# Nanobody recognition of an acidic face on a phage integrase domain

An acidic protein surface poses a chemical problem for any binder. Its carboxylates are well solvated, so covering them costs water contacts that must be repaid, while nonpolar groups offer only scattered footholds. The site considered here lies on the N-terminal SAM-like domain of a phage integrase from Eubacteriales, and the binder is a nanobody of 119 residues.

Target sequence: MYLEDLYSEFLEYMKSEKDASKLTIEAYKRDFNISLDFLAINKIEPNLSNMRTPIIRKYIYYMNSVKKYTSTTLCRRINSLRSFFKFVLSQEYIDKNPMNPITTP

Starting nanobody: QVQLQESGGGLVQAGGSLRLSCAASGISISGNTLAWYRQTPGKQRERIAIITRNGEKDYVDSVKGRFTISRDDAKNTMYLQMNSLIPEDTAVYYCNLQYRSTSSSADFWGRGTQVTVSS

Predicted starting complex, target first:
Amino acid sequence: MYLEDLYSEFLEYMKSEKDASKLTIEAYKRDFNISLDFLAINKIEPNLSNMRTPIIRKYIYYMNSVKKYTSTTLCRRINSLRSFFKFVLSQEYIDKNPMNPITTP
Amino acid sequence: QVQLQESGGGLVQAGGSLRLSCAASGISISGNTLAWYRQTPGKQRERIAIITRNGEKDYVDSVKGRFTISRDDAKNTMYLQMNSLIPEDTAVYYCNLQYRSTSSSADFWGRGTQVTVSS
Repeated sequence: MYLEDLYSEFLEYMKSEKDASKLTIEAYKRDFNISLDFLAINKIEPNLSNMRTPIIRKYIYYMNSVKKYTSTTLCRRINSLRSFFKFVLSQEYIDKNPMNPITTP
Repeated sequence: QVQLQESGGGLVQAGGSLRLSCAASGISISGNTLAWYRQTPGKQRERIAIITRNGEKDYVDSVKGRFTISRDDAKNTMYLQMNSLIPEDTAVYYCNLQYRSTSSSADFWGRGTQVTVSS
């Protein structure tokens, strides 16, 4: 199951169920595109089965140490990823949330 | 169909420069990740440069500082500027487009262009 399909479902959920603003949707799209850049550079196929906790830790390292985002930007992007996996879990696409062991800096 | 066509290869003396182009047809490069690979006889094809859909670039250590990947989405073309060439850069160079969509997933490849660096 490809992440782009799931993320499209998530954005529709955010629009319809959470009444998210256009600015929030655009920010989440940008956040998703950064994760796709990370996966492409590291030769990781962008599917749900690859989005496990160790890969997510590497992605957070990439944002922090390679992209050098501010702590505010880093925290926001980690939180949008939490929102995505809460949705994926609620739809029963996964049994465990891979973000659970992840602390926000 | 989808075609990727490399050009700009050839024979060059060590220390010289070449610019490779990869023109795409039958598919837009916009929104897709692109890469340059190279292959020497008897070895596996290796990725040497990548440019993501967002414009993020990465290189293998052996070409960092000498090679620059770029894209011009309006011209549907990717480039590789190769400076300070050394004989070890002699290879067939391939362009690659990674297509990932909701309904399909495929890699597209050019036929390759020979680069030969003489001492």

Residues are numbered sequentially along each chain, not by an antibody convention. All structures and outcomes are computational, with a modelled interface rather than an experiment deciding each comparison. Every round makes one edit to the parent, the best design up to that point.

In the starting model, the nanobody's CDR2 lies along the target helix bearing Asn33, Asp37, Ala40 and Ile41, and framework Arg47 hydrogen-bonds to the backbone of the last two. CDR3 meets target Tyr2, Asp5 and Glu45.

## The loops facing target Asp37 and Glu4

The first round introduces p.Asn54Tyr in CDR2, and the variant is predicted to bind far worse. The parent's asparagine hydrogen-bonds to target Asp37 and to the backbone of target Asn33, whereas the variant cannot be placed reliably on the target. An aromatic ring may be too bulky this close to the helix.

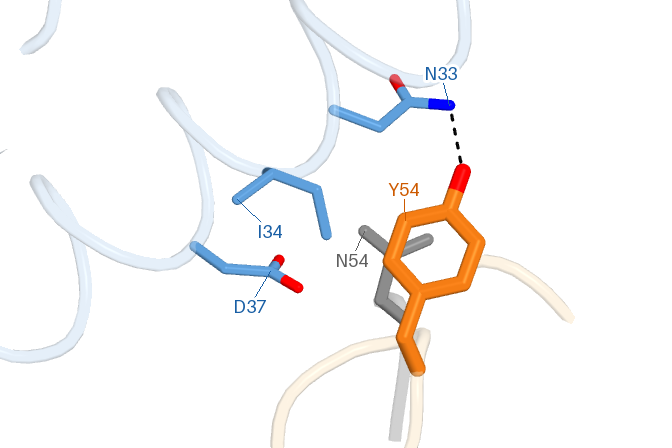
The edit p.Asn54Tyr beside target Asn33, Ile34 and Asp37, with the old side chain gray, the new one orange and target residues blue. Each close-up shows one of several predicted models, with close polar atoms joined by dashes; the description keeps to bonds found in a majority of the models.

In CDR3, p.Ser101Asp ranks far lower. The serine has no persistent contact to lose, yet with aspartate the model settles on no dependable binding mode. Repulsion from nearby target Glu4 is a plausible cause.

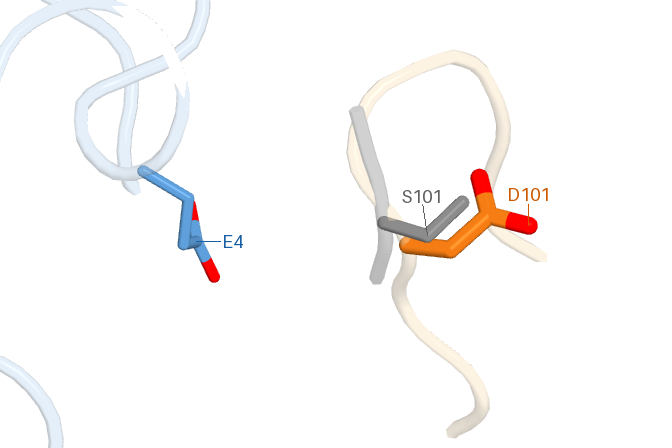
The edit p.Ser101Asp with target Glu4.

With p.Asn54Leu, the ranking is essentially unchanged. Leucine gives up the asparagine's hydrogen bonds and rests against target Asn33, Ile34 and Asp37. Binder Glu56 also loses its like-charge approach to Asp37, and binder Arg100 gains contact with target Pro46. These changes may offset the lost bonds, but the starting design remains the parent.

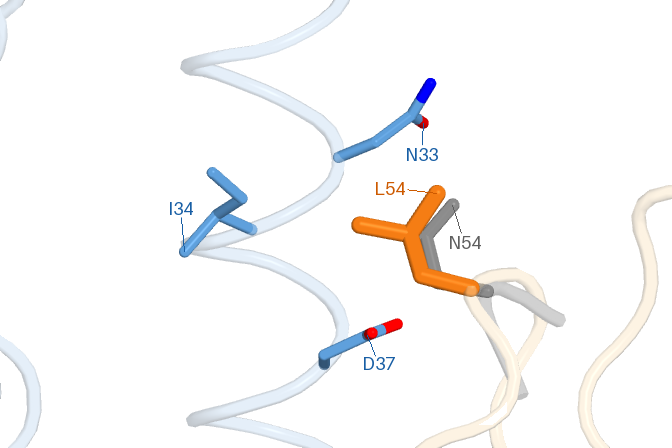
The edit p.Asn54Leu with target Asn33, Ile34 and Asp37.

Next door in CDR2, p.Arg53Val is strongly disfavored by the calculation. The arginine forms a salt bridge with target Glu4, which a short, neutral valine cannot replace, and no well-defined complex emerges.

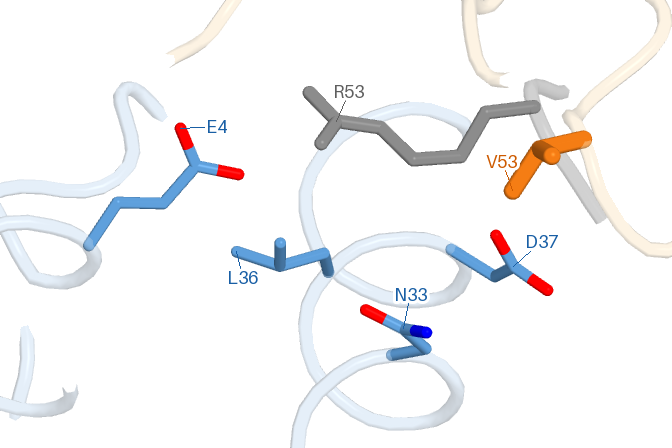
The edit p.Arg53Val with target Glu4, Asn33, Leu36 and Asp37.

The p.Arg53Ile variant is expected to be a weaker binder than the parent. Isoleucine only grazes target Asn33, Leu36 and Asp37, and the salt bridge is gone, although binder Arg100 picks up target Pro46. Both substitutions suggest that a hydrocarbon branch cannot stand in for arginine's reach and charge.

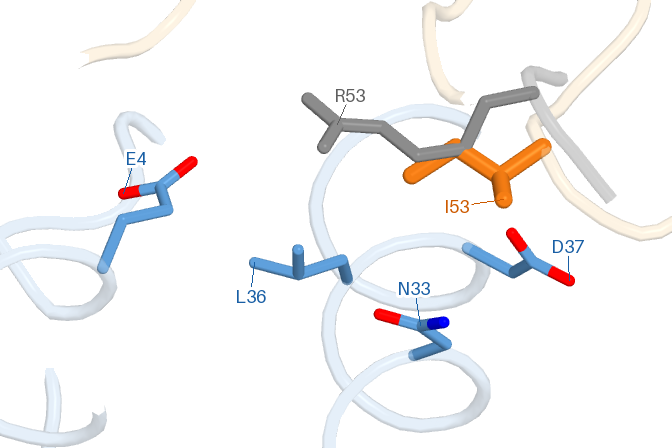
The edit p.Arg53Ile with target Glu4, Asn33, Leu36 and Asp37.

Also in CDR2, p.Thr52Asn ranks much lower. Threonine hydrogen-bonds to target Asp37 while fitting against both that residue and Ile41. Asparagine can donate hydrogen bonds too, but leaves the nanobody's placement uncertain, so the donor's shape and position probably matter.

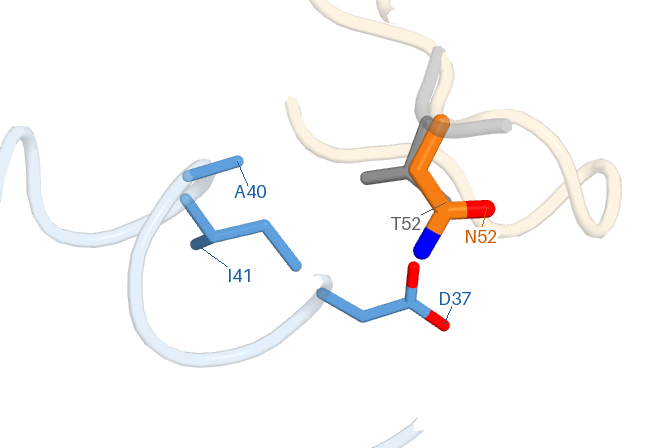
The p.Thr52Asn variant laid onto the earlier design's pose, with target Asp37, Ala40 and Ile41.

Back in CDR3, p.Ser101Tyr is predicted to bind better. Where serine made no lasting contact, tyrosine lies against target Glu4, and neighboring binder Arg100 gains packing with target Tyr2, Glu45 and Pro46. The ring seems to add contact surface without the negative charge that aspartate brought, and may help seat the loop. This variant becomes the parent.

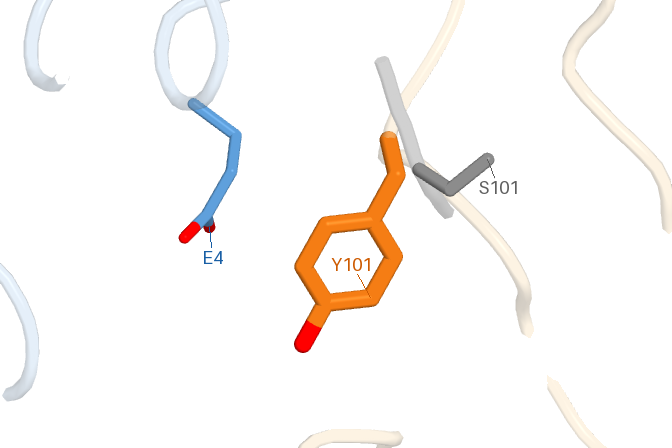
The edit p.Ser101Tyr with target Glu4.

On this background, p.Arg53Asp is expected to be a much weaker binder. The parent's arginine pairs with target Glu4 and touches Leu36, while the variant yields no trustworthy pose. Reversing the charge presumably turns attraction into repulsion, though the valine result shows that a large loss can occur without it.

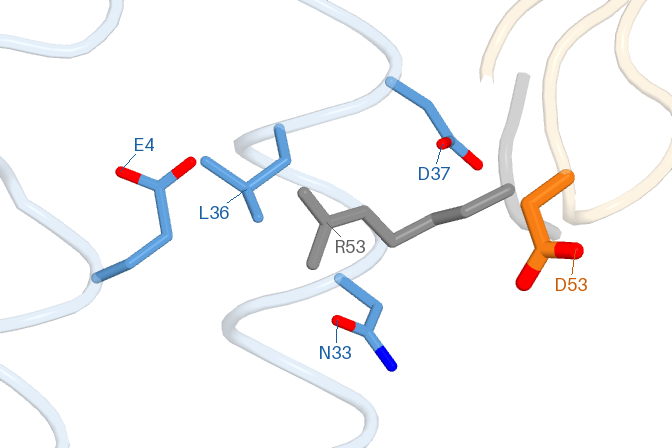
The edit p.Arg53Asp with target Glu4, Asn33, Leu36 and Asp37.

The calculation favors p.Asn54Thr. Threonine drops the hydrogen bond to the backbone of target Asn33 but keeps the one to Asp37, and still lies against both residues. Binder Arg53 now hydrogen-bonds to and touches Asn33, and binder Glu56 no longer crowds Asp37. Leucine also relieved that repulsion without an overall gain, so threonine's advantage may lie in doing so while retaining a donor. The edit is carried forward alongside Tyr101.

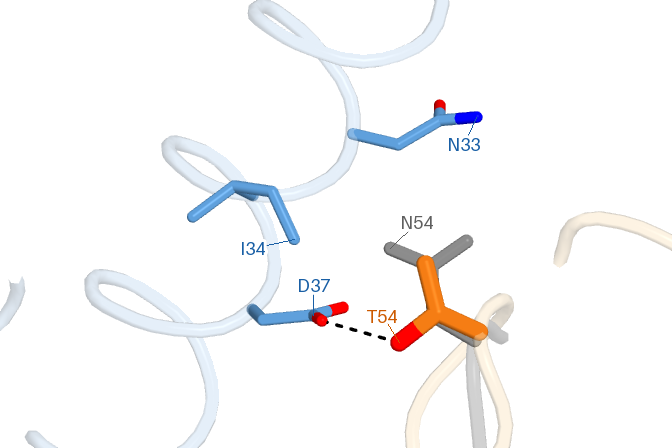
The edit p.Asn54Thr with target Asn33, Ile34 and Asp37.

## The target's N-terminus and the Asp37 contact

In CDR3, p.Ser105Ala leaves predicted binding about where it was. Alanine loses the serine's hydrogen bond to target Tyr2 but still touches that residue, and binder Glu56 gains contact with target Ile41. The hydroxyl appears to contribute little, perhaps because water serves as well. The parent keeps its serine.

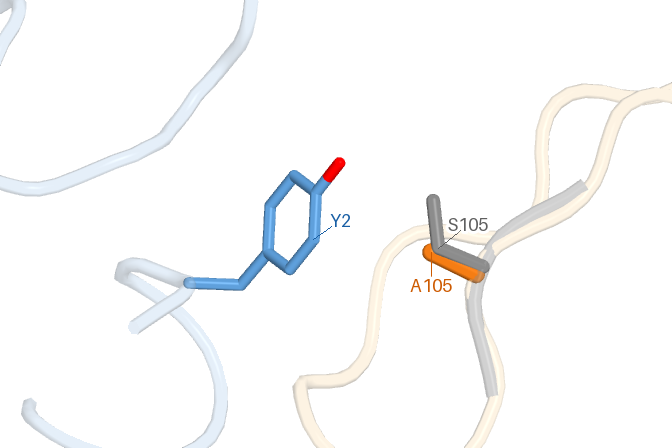
The edit p.Ser105Ala with target Tyr2.

The CDR2 edit p.Thr52Ile is predicted to bind far worse. Isoleucine shares threonine's branching but is larger and has no hydroxyl for target Asp37, and the model finds no convincing arrangement of the two proteins. Taken with the asparagine result, this suggests that neither branching nor polarity alone suffices beside Asp37 and Ile41.

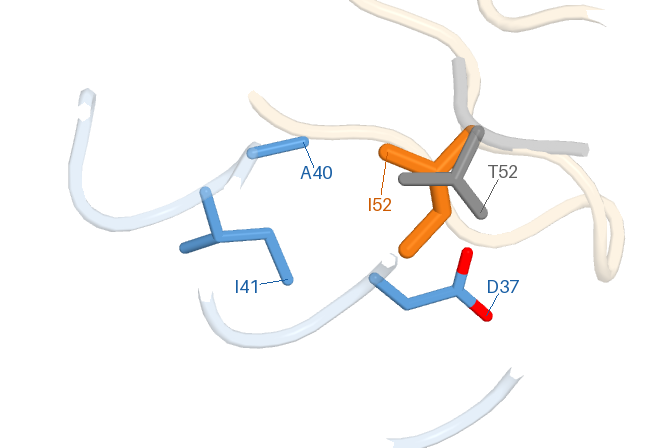
The edit p.Thr52Ile with target Asp37, Ala40 and Ile41.

In CDR3, p.Thr102Val ranks lower. The parent's threonine hydrogen-bonds to target Asp5 and to the backbone of target Tyr2, while its own backbone also bonds to Asp5. Valine touches Asp5 and preserves only the bond from its own backbone. Because the two residues have nearly the same shape, the loss points to the hydroxyl.

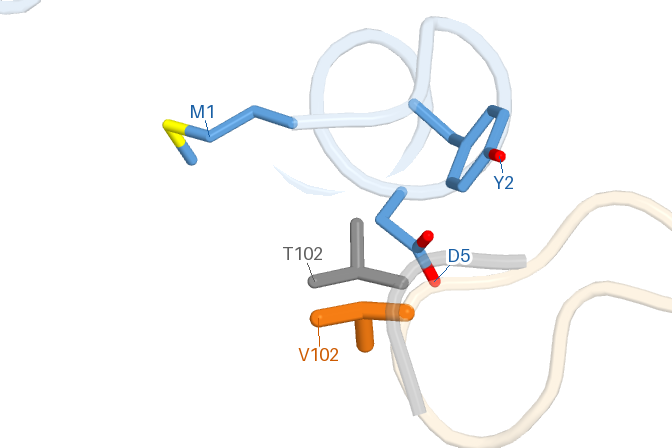
The edit p.Thr102Val with target Met1, Tyr2 and Asp5.

The calculation is indifferent to p.Arg100Tyr, also in CDR3. Tyrosine covers target Tyr2, Glu45 and Pro46 as arginine does, but without the salt bridge to Glu45. Binder Thr102 and Ser105 lose their hydrogen bonds to Tyr2, and binder Thr33 leaves target Ala40. These losses do not explain the level result, though packing may matter more than charge here. Arg100 is retained.

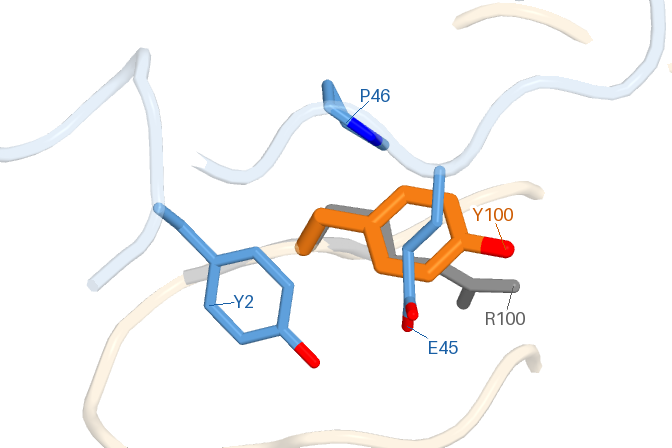
The edit p.Arg100Tyr with target Tyr2, Glu45 and Pro46.

## The Ala40 and Ile41 patch and its surroundings

With p.Ile50Met in CDR2, the nanobody is expected to be a weaker binder. Isoleucine covers target Ala40 and Ile41, whereas methionine reaches only Ile41. Binder Thr33 also loses Ala40, and binder Arg47 loses its hydrogen bonds to the backbone of both residues. The longer, more flexible chain apparently fits this patch less well and unsettles its neighbors.

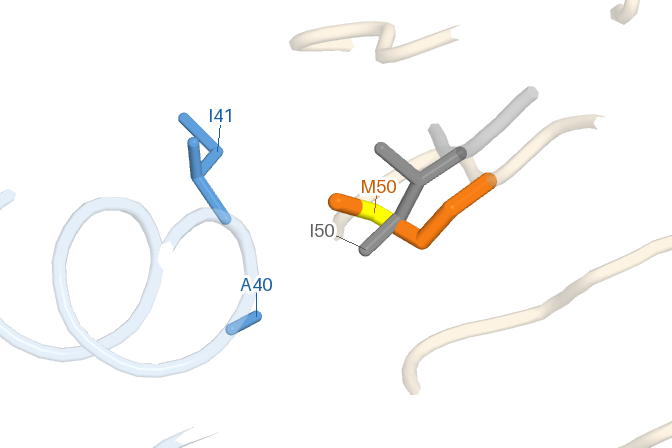
The edit p.Ile50Met with target Ala40 and Ile41.

The reversion p.Tyr101Ser in CDR3 is disfavored by the calculation. The ring's contact with target Glu4 disappears, and serine merely brushes target Tyr2 and Asp5. Binder Arg100 stops packing against target Glu45, and binder Thr102 loses its bond to the Tyr2 backbone. Tyrosine thus keeps its advantage with Thr54 present, probably in part by supporting adjacent residues.

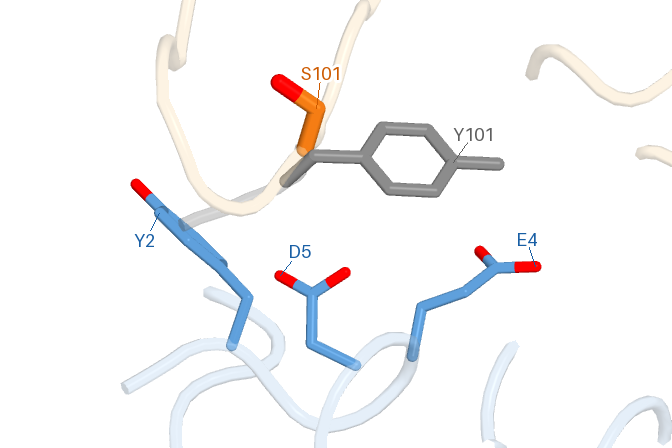
The edit p.Tyr101Ser with target Tyr2, Glu4 and Asp5.

In CDR2, p.Thr52Pro is predicted to bind worse. Proline maintains contact with target Asp37 and Ile41 but cannot donate threonine's hydrogen bond, and a new bond from the backbone of binder Thr54 to Asp37 does not make up the difference. Its compactness may explain why it fares less badly than asparagine or isoleucine did.

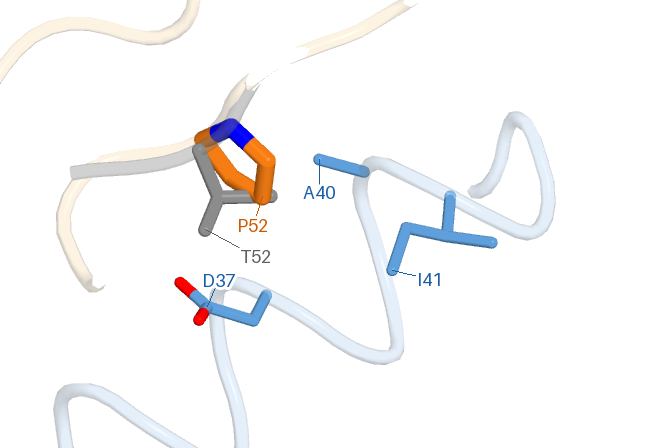
The edit p.Thr52Pro with target Asp37, Ala40 and Ile41.

In CDR1, p.Thr33Pro ranks higher. Proline rests on target Ala40 just as threonine does, and the only added contact is between binder Glu56 and target Ile41. That contact also appeared with p.Ser105Ala to no benefit, so it is a poor explanation. Proline may stiffen the loop or better suit alanine's nonpolar surface. The edit is kept.

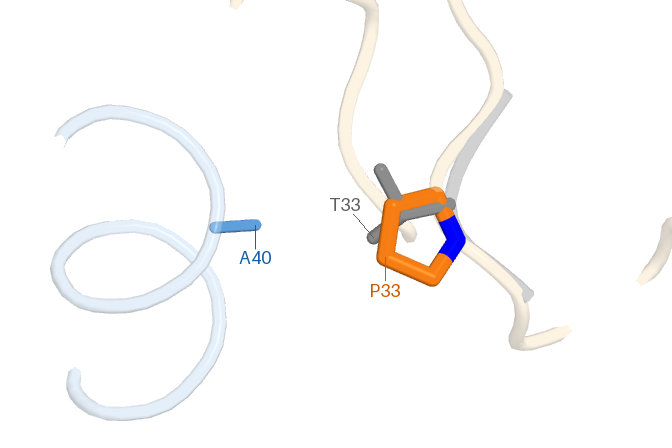
The edit p.Thr33Pro with target Ala40.

## The assembled interface

The best design combines p.Thr33Pro, p.Asn54Thr and p.Ser101Tyr. It is predicted to bind far better than the starting nanobody, and its interface is modelled with confidence.

Final nanobody: QVQLQESGGGLVQAGGSLRLSCAASGISISGNPLAWYRQTPGKQRERIAIITRTGEKDYVDSVKGRFTISRDDAKNTMYLQMNSLIPEDTAVYYCNLQYRYTSSSADFWGRGTQVTVSS

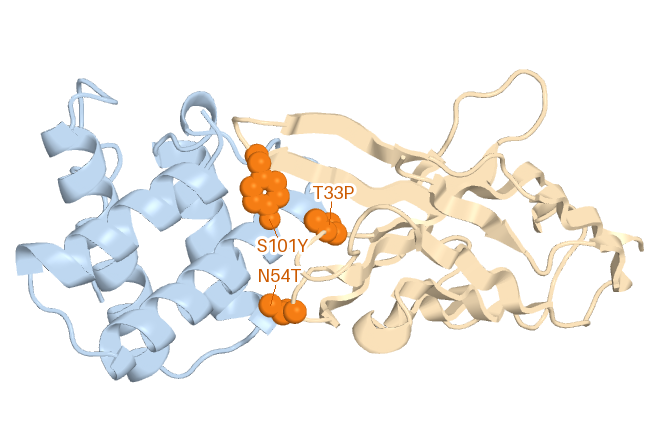
The final complex, with the target pale blue, the binder pale orange and the side chains that differ from the start as orange spheres.

The predictions favor compact hydroxyl donors at this target's carboxylates: binder Thr52 and Thr54 at Asp37, and binder Thr102 at Asp5. Position 52 accepts none of the replacements tried, while position 54 tolerates leucine but not tyrosine. Target Glu4 is best served by a long cation at binder position 53, which also reaches Asn33 and Leu36, and by an aromatic ring at position 101. On the nonpolar patch, the calculation prefers binder Ile50 over target Ala40 and Ile41, with binder Pro33 against Ala40.

Binder positions 100 and 105 appear more permissive, as each can give up a polar interaction while keeping its packing. Binder Arg47, bonded to the target backbone, and Glu56, paired with target Lys67, belong to the modelled interface, but their importance is untested. The predictions argue against aspartate near target Glu4, short hydrophobic side chains in place of binder Arg53, removal of the hydroxyl at binder position 52 or 102, and methionine at position 50.